# Fitting a minibinder to an Actinokineospora AMED_5909 family protein

A tryptophan projects from a helix of the target, an AMED_5909 family protein from Actinokineospora, with a tyrosine beside it and an arginine one turn away. An 89-residue helical minibinder is modelled against this surface. All structures and effects on binding here are computed predictions, not measurements.

Target sequence (possibly a single domain): MKKVKEPRTLAEAHELLSPLCPGQDRPLAERLAFYRRSVQVYERIAEIDRAHHHEALYWVGRERAKAEEIEGRIRQQREVSGRVDSAG

Starting binder: EEEEEEEEEEEEELEKIRRLLQSFVNWAFDGGELDKEALIAFLRVFAEESELKREIARELLKAVRKSSSLEELREAVERIIARLRRRRR

Structure prediction before any mutation:
């Protein structure tokens, strides 16, 4: 299988990623996977789309912050779940 | 016959653009707050791809700067696309 949707520009990355963003009602793990993929895509774009280097770095930061927020929510859920189990 | 195919292809292109813009507006609103900086950043790059996209971006940027809600932006996208559809008649 040859590469089919390898974005080479910031615009192509936007076009690839925006329809893939999960709704807020989707599992946190699925949302986290999207934002982690998004970070990887924009990090590559920052390296190869030199005309949009700073713009791509903005998106890296934005998507990374979203991923970290979701990671924190998952961690908090596991801590609450652990307390419930041990409280019995 | 050829005119019908061309009209269908152009409508498909506008519908793809409409879906892309609506998807991105929703993405920029993820978390319950409108991220105007993200929308502006996206639209500047979107505008570079074609004269059509440049015109769309120019109009939507006006709405982004004035809007405070997702619904206002979604309506703005629909208005812009509807206007372009009317020009084809």
């Amino acid at each position: 299988m040859k590469k089919v949707k390898e974005p080479r520009t910031l615009a192509e990355a936007h076009e690839l990623l925006s329809p893939l963003c999960p709704g807020q009602d989707r599992p946190l793990a699925e949302r986290l996977a999207f934002y982690r993929r998004s970070v990887q895509v924009y990090e590559r774009i920052a390296e190869i789309d030199r005309a949009h280097h700073h713009e791509a770095l903005y998106w890296v930061g934005r998507e990374r912050a979203k991923a970290e927020e979701i990671e924190g929510r998952i961690r908090q859920q596991r801590e609450v779940s652990g307390r419930v189990d041990s409280a019995g | 016959e050829e005119e019908e195919e061309e009209e269908e292809e152009e409508e498909e292109e506008l519908e793809k653009i409409r879906r892309l813009l609506q998807s991105f507006v929703n993405w920029a609103f993820d978390g319950g707050e409108l991220d105007k900086e993200a929308l502006i950043a996206f639209l500047r790059v979107f505008a570079e791809e074609s004269e059509l996209k440049r015109e769309i971006a120019r109009e939507l940027l006006k709405a982004v700067r004035k809007s405070s809600s997702l619904e206002e932006l979604r309506e703005a996208v629909e208005r812009i696309i509807a206007r372009l559809r009317r020009r084809r008649r």

Each step makes substitutions in the binder, beginning from the current lead, the best design so far.

## Step 1: p.Val45Thr

Val45, in the binder's second helix, rests against target Leu10, Ala11 and His14. Adding p.Val45Thr should make binding tighter, and the variant becomes the current lead. Threonine keeps those contacts, while binder Ala41 gains one with target Trp59. A similarly shaped but more polar side chain may suit the histidine's surroundings.

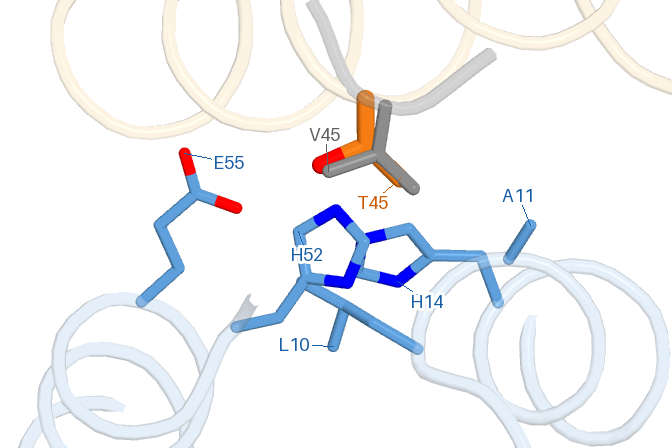
Binder p.Val45Thr (old side chain gray, new orange) beside target Leu10, Ala11 and His14 (blue). Each close-up shows one of several predicted models, with close polar atoms joined by dashes; only those that persist from model to model count as bonds in the text.

## Step 2: p.Gly31Asp

Binder loop residue Gly31 only grazes target Gln24. The p.Gly31Asp variant is predicted to bind about as strongly as the current lead and is not kept. Asp31 makes a backbone hydrogen bond with Gln24 and a salt bridge with target Arg73, but approaches the like-charged Glu69. Binder Asp30 loses hydrogen bonds to target Tyr35 and Lys66, so gains and losses may cancel.

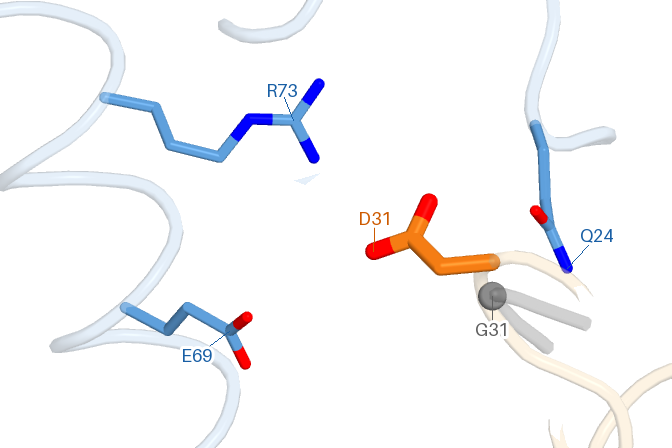
Binder p.Gly31Asp near target Gln24, Glu69 and Arg73.

## Step 3: p.Lys16Arg + p.Ser23Asp

In the binder's first helix, Lys16 has no persistent target contact, and Ser23 lies against target Ser18. The pair strengthens predicted binding, and both are carried forward. Arg16 stays out of contact, while Asp23 reaches target Pro19 as well as Ser18. That wider reach may help, but neither substitution is tested alone.

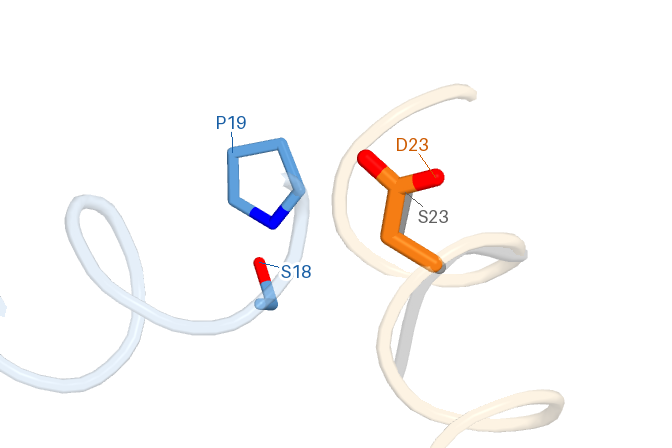
Binder p.Ser23Asp beside target Ser18 and Pro19.

## Step 4: p.Leu20Trp + p.Gly31Asn

Binder Leu20, in the first helix, meets target Glu15, and Gly31 skims target Gln24 and Arg31. Against the current lead, this pair is predicted to give a far poorer binder and is dropped. Trp20 adds contact with target His14, and Asn31 hydrogen-bonds to Gln24, Glu69 and Arg73. Binder Asp30 loses contact with target Tyr35. The added contacts do not explain the decline, though the bulky indole may fit badly.

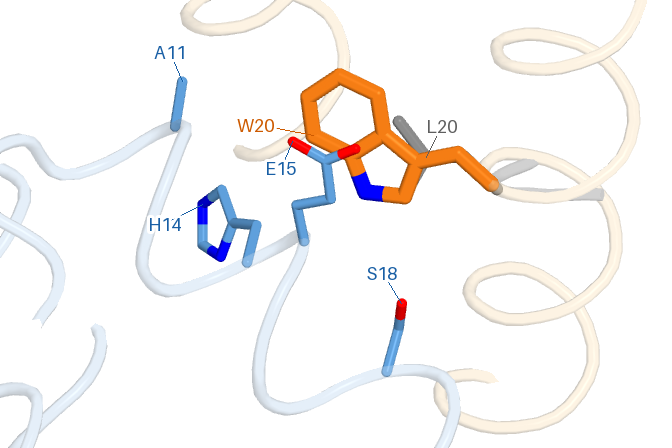
Binder p.Leu20Trp near target His14 and Glu15.

## Step 5: p.Trp27Arg + p.Gly31Asp + p.Ala38Met

Trp27, in the binder's first helix, covers target Leu17, Ser18, Cys21, Phe34, Tyr35, Tyr42 and Glu63. Gly31 remains peripheral. Ala38, in the second helix, touches target Trp59 and Arg62 and makes a backbone hydrogen bond with Tyr58.

Adding these substitutions should tighten binding, and all three enter the current lead. Arg27 gives up most of the ring's contacts but retains Cys21 and forms a salt bridge with Glu63, despite nearby Arg62. Asp31 pairs with target Lys66, and Met38 lies along Trp59 and Arg62. Charge pairing and methionine's longer nonpolar chain may both contribute, but their shares cannot be separated.

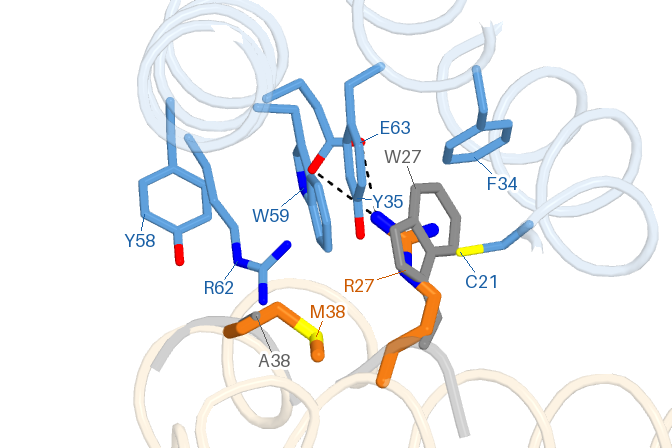
Binder p.Trp27Arg + p.Ala38Met among target Cys21, Trp59, Arg62 and Glu63.

## Step 6: p.Glu4Asn + p.Leu70Lys

Binder Glu4 and Leu70, in the first and fourth helices, lie outside the interface. The variant's computed binding roughly matches that of the current lead, which stands. Neither new side chain engages the target, which probably explains the indifference.

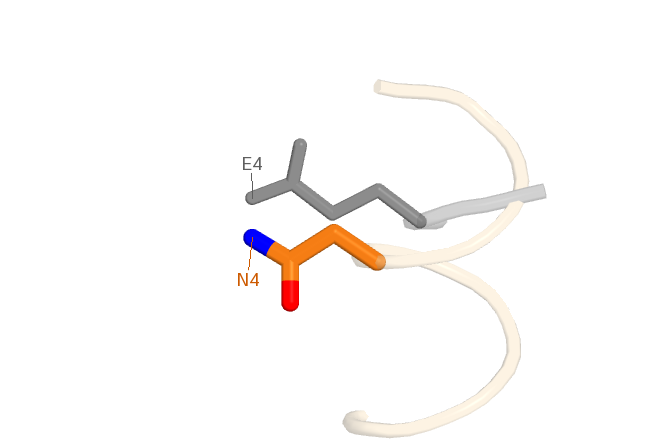
Binder p.Glu4Asn, with no target residue close enough to draw.

## Step 7: p.Ile17Val + p.Asp30Ala + p.Glu48Ser

Binder Ile17 makes no lasting target contact. Loop residue Asp30 hydrogen-bonds to target Gln24 and Tyr35, and second-helix Glu48 to target His52. The combination weakens predicted binding and is discarded. Val17 remains out of contact, Ala30 has only a bond between its backbone and that of Gln24, and Ser48 scarcely reaches His52. Either lost carboxylate could be responsible.

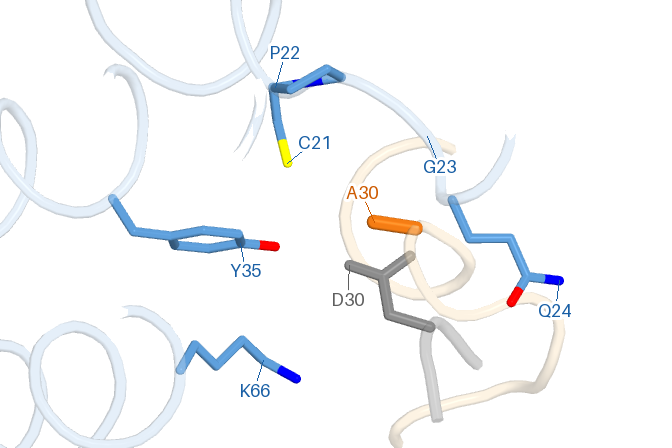
Binder p.Asp30Ala near target Gln24 and Tyr35.

## Step 8: p.Arg27Gly + p.Phe29Arg

Binder Arg27 contacts target Cys21 and Glu63, while Phe29 brushes Gln24. The pair is predicted to leave a far poorer binder, and the current lead stands. The variant cannot be placed reliably on the target, so its contacts are unknown. Glycine removes a side chain and tends to destabilize helices, but losing the phenylalanine may also matter.

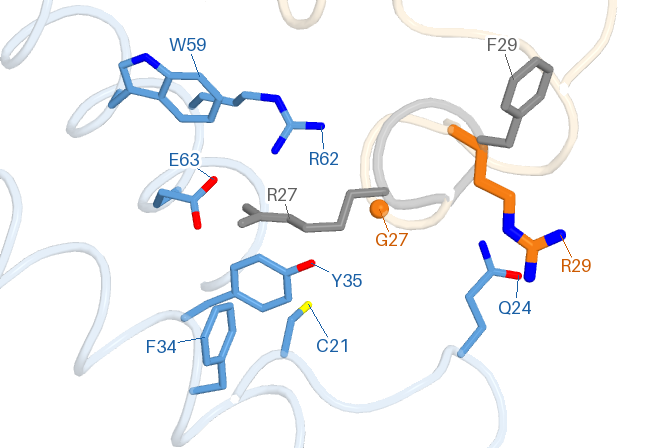
Binder p.Arg27Gly + p.Phe29Arg laid onto the earlier design's pose, near target Cys21, Gln24 and Glu63.

## Step 9: p.Asp30Ala

Binder Asp30, the partner of target Gln24 and Tyr35, now changes alone. Adding p.Asp30Ala should weaken binding, so aspartate stays. Alanine makes only glancing contacts with Tyr35 and the target loop around Gln24. This substitution is thus unfavorable by itself, probably because a methyl group cannot accept hydrogen bonds.

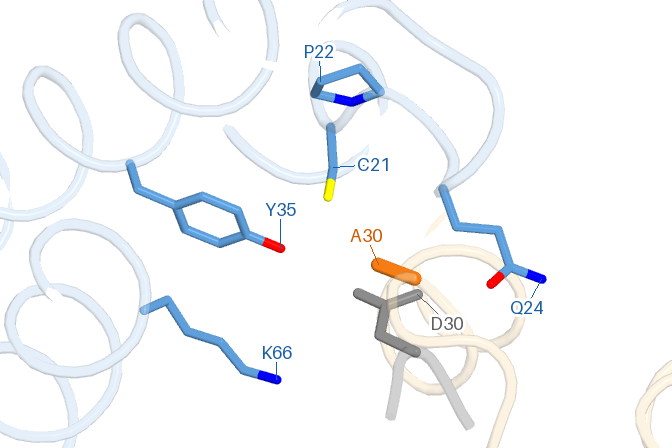
Binder p.Asp30Ala beside target Cys21, Pro22, Gln24 and Tyr35.

## Step 10: p.Arg27Ile + p.Glu49Ile

Binder Arg27 pairs with target Glu63, and second-helix Glu49 touches target Ala11 near the like-charged Glu15. The variant is expected to bind about as strongly as the current lead and is not adopted. Ile27 meets target Ser18 and Cys21, and Ile49 retains Ala11. Losing the Glu63 salt bridge may be offset by relief of repulsion at both positions.

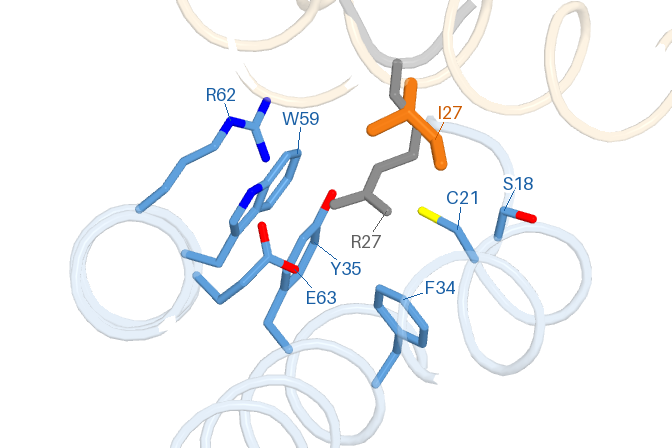
Binder p.Arg27Ile near target Ser18, Cys21 and Glu63.

## Step 11: p.Asp31Arg + p.Phe42Leu

Binder Asp31 pairs with target Lys66, and second-helix Phe42 touches target His14 and Trp59. The substitutions leave predicted binding essentially unchanged and are not kept. Arg31 pairs with target Glu69 instead, and Leu42 preserves the ring's contacts. Each apparently offers a comparable interaction.

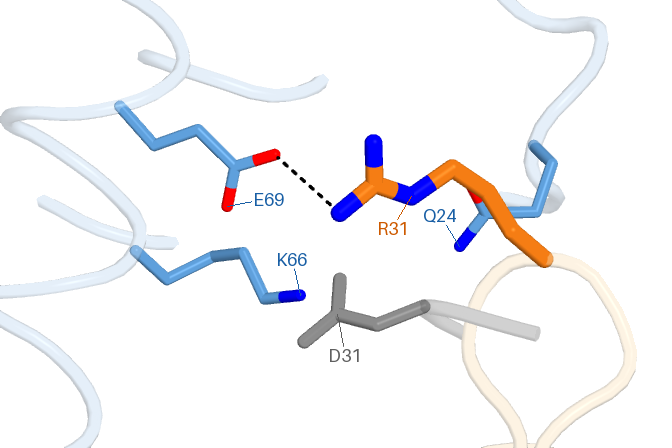
Binder p.Asp31Arg near target Lys66 and Glu69.

## Step 12: p.Leu84Ala

Leu84, in the binder's fourth helix, has no sustained target contact. Against the current lead, p.Leu84Ala is predicted to give an equivalent binder and is set aside. Alanine also lies outside the interface, and this comparison says little about folding stability.

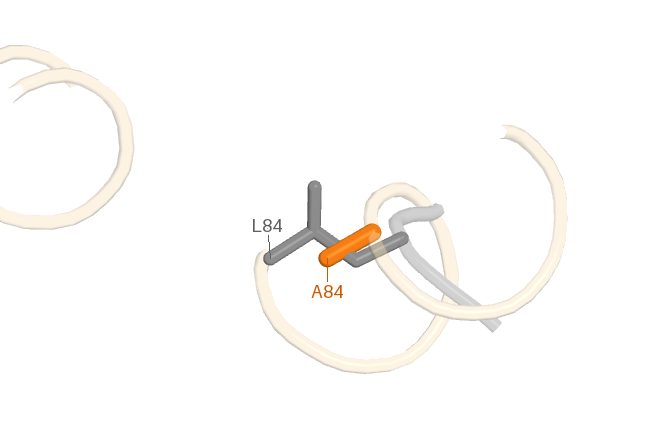
Binder p.Leu84Ala, with no target residue within drawing range.

## Step 13: p.Arg27Gln

Binder Arg27 touches target Cys21 and lies between the opposite charges of Arg62 and Glu63. Adding p.Arg27Gln should make little difference to binding, and arginine stays. Glutamine keeps Cys21 while shedding both attraction and repulsion, suggesting that positive charge is dispensable here.

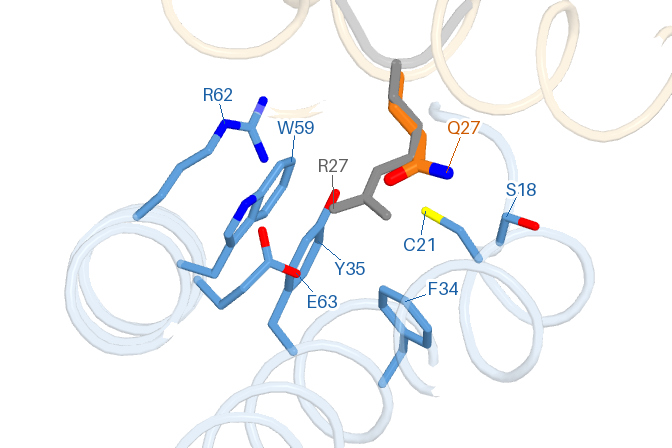
Binder p.Arg27Gln near target Cys21, Arg62 and Glu63.

## Step 14: p.Asp31Arg

Binder Asp31, paired with target Lys66 but close to Glu69, now changes alone. Modelled binding is about as strong as for the current lead, which is retained. Arg31 forms a salt bridge with Glu69 and a backbone hydrogen bond with target Gln24, but approaches Arg73. This mixed patch seems to offer either charge both a partner and a penalty.

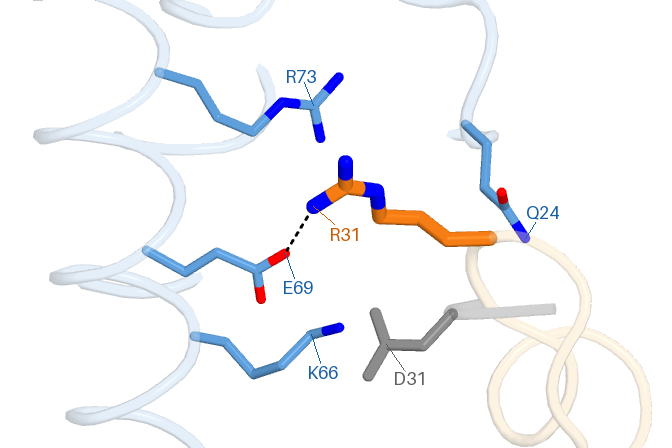
Binder p.Asp31Arg among target Gln24, Lys66, Glu69 and Arg73.

## Step 15: p.Phe24Tyr

Phe24, in the binder's first helix, nestles against target His14, Ser18 and Trp59. The p.Phe24Tyr substitution leaves predicted binding much the same and is not carried forward. Tyrosine keeps these contacts and hydrogen-bonds to the His14 backbone. That bond may merely repay the cost of stripping water from the hydroxyl.

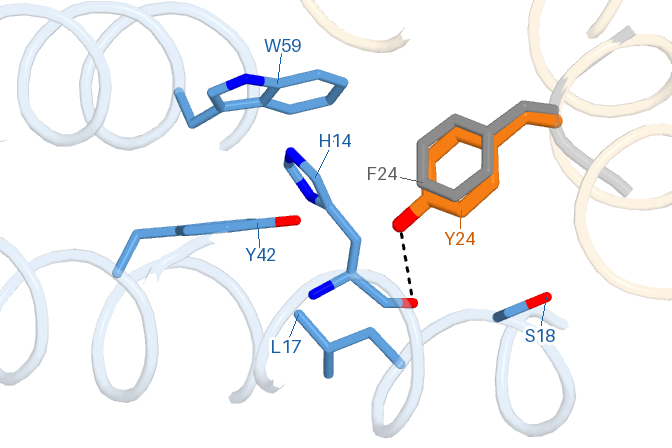
Binder p.Phe24Tyr beside target His14, Ser18 and Trp59.

## Step 16: p.Arg27Tyr + p.Thr45Gln

Binder Arg27 engages target Cys21 and Glu63, while Thr45 meets Leu10, Ala11 and His14. The pair is predicted to make a poorer binder than the current lead and is dropped. Tyr27 touches target Ser18, Cys21 and Phe34 and hydrogen-bonds to Glu63, whereas Gln45 loses His14. Glutamine may fit less well than compact threonine, although neither substitution is isolated.

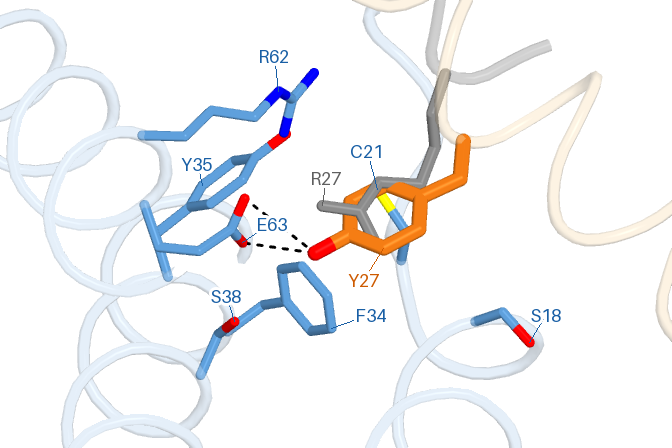
Binder p.Arg27Tyr near target Ser18, Cys21, Phe34 and Glu63.

## Step 17: p.Arg27Ala + p.Asp30Glu + p.Phe42Leu

Binder Arg27 reaches target Cys21 and Glu63, Asp30 bonds to Gln24 and Tyr35, and Phe42 touches His14 and Trp59. Adding these substitutions should make binding far weaker, so none is kept. No dependable arrangement of the complex emerges. Since Leu42 is tolerated in step 11, shortening residue 27 or lengthening residue 30 is the likelier cause.

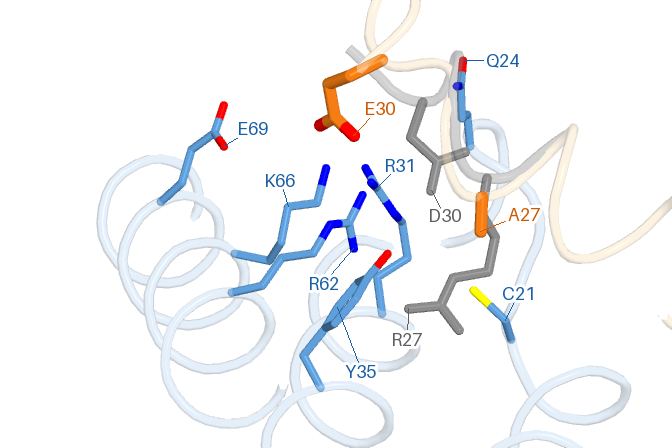
Binder p.Arg27Ala + p.Asp30Glu laid onto the earlier design's pose, near target Cys21, Gln24 and Tyr35.

## Step 18: p.Arg27Ala + p.Glu49Phe

Binder Arg27 contacts target Cys21 and Glu63, and Glu49 rests against Ala11. The variant is predicted to bind far less strongly than the current lead and is discarded. Its placement is again uncertain. Every variant with glycine or alanine at position 27 shares this result, suggesting a need for bulk, although each carries other substitutions.

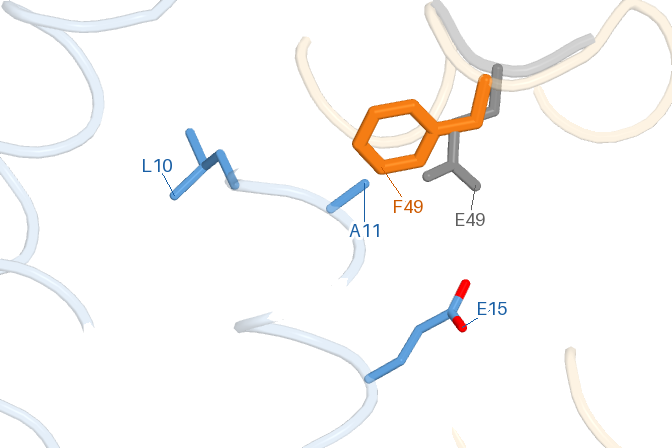
Binder p.Glu49Phe laid onto the earlier design's pose, near target Leu10, Ala11 and Glu15.

## What the predictions favor

The best design comes from step 5 and carries p.Lys16Arg + p.Ser23Asp + p.Trp27Arg + p.Gly31Asp + p.Ala38Met + p.Val45Thr. Its interface is modelled with confidence, and its predicted binding is far better than that of the starting binder.

Final binder: EEEEEEEEEEEEELERIRRLLQDFVNRAFDDGELDKEMLIAFLRTFAEESELKREIARELLKAVRKSSSLEELREAVERIIARLRRRRR

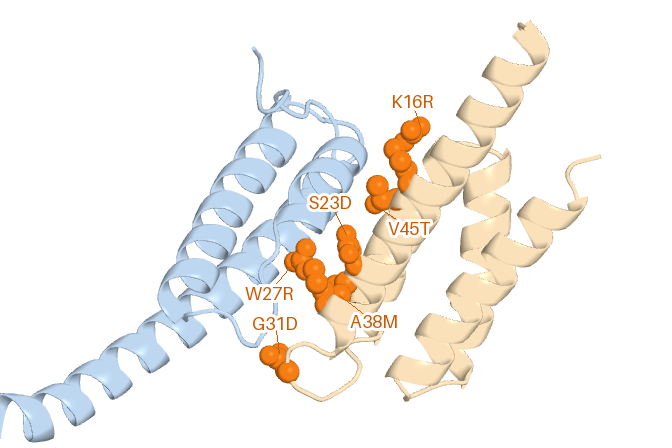
The final complex, with the target pale blue, the binder pale orange and side chains that differ from the start as orange spheres.

The predictions favor a largely nonpolar center around target Trp59 and His14, supplied by binder Phe24, Met38 and Phe42. Tyrosine is tolerated at 24, as is leucine at 42 in one combination. Compact threonine is favored over valine at 45, against target Leu10, Ala11 and His14.

Around this center, the predictions favor aspartate at binder position 30, facing target Gln24 and Tyr35, and a substantial side chain at 27, against Cys21, where arginine, glutamine and isoleucine all serve. Position 31 accepts either charge. Binder Asp23, Asp35, Glu48 and Lys53 make polar links to target Ser18, Arg62, His52 and Glu15, respectively, though their individual worth is untested.

The clearest substitution to avoid is alanine at binder position 30. Glycine or alanine at 27, tryptophan at 20 and glutamine at 45 are also suspect, on evidence from combined substitutions only.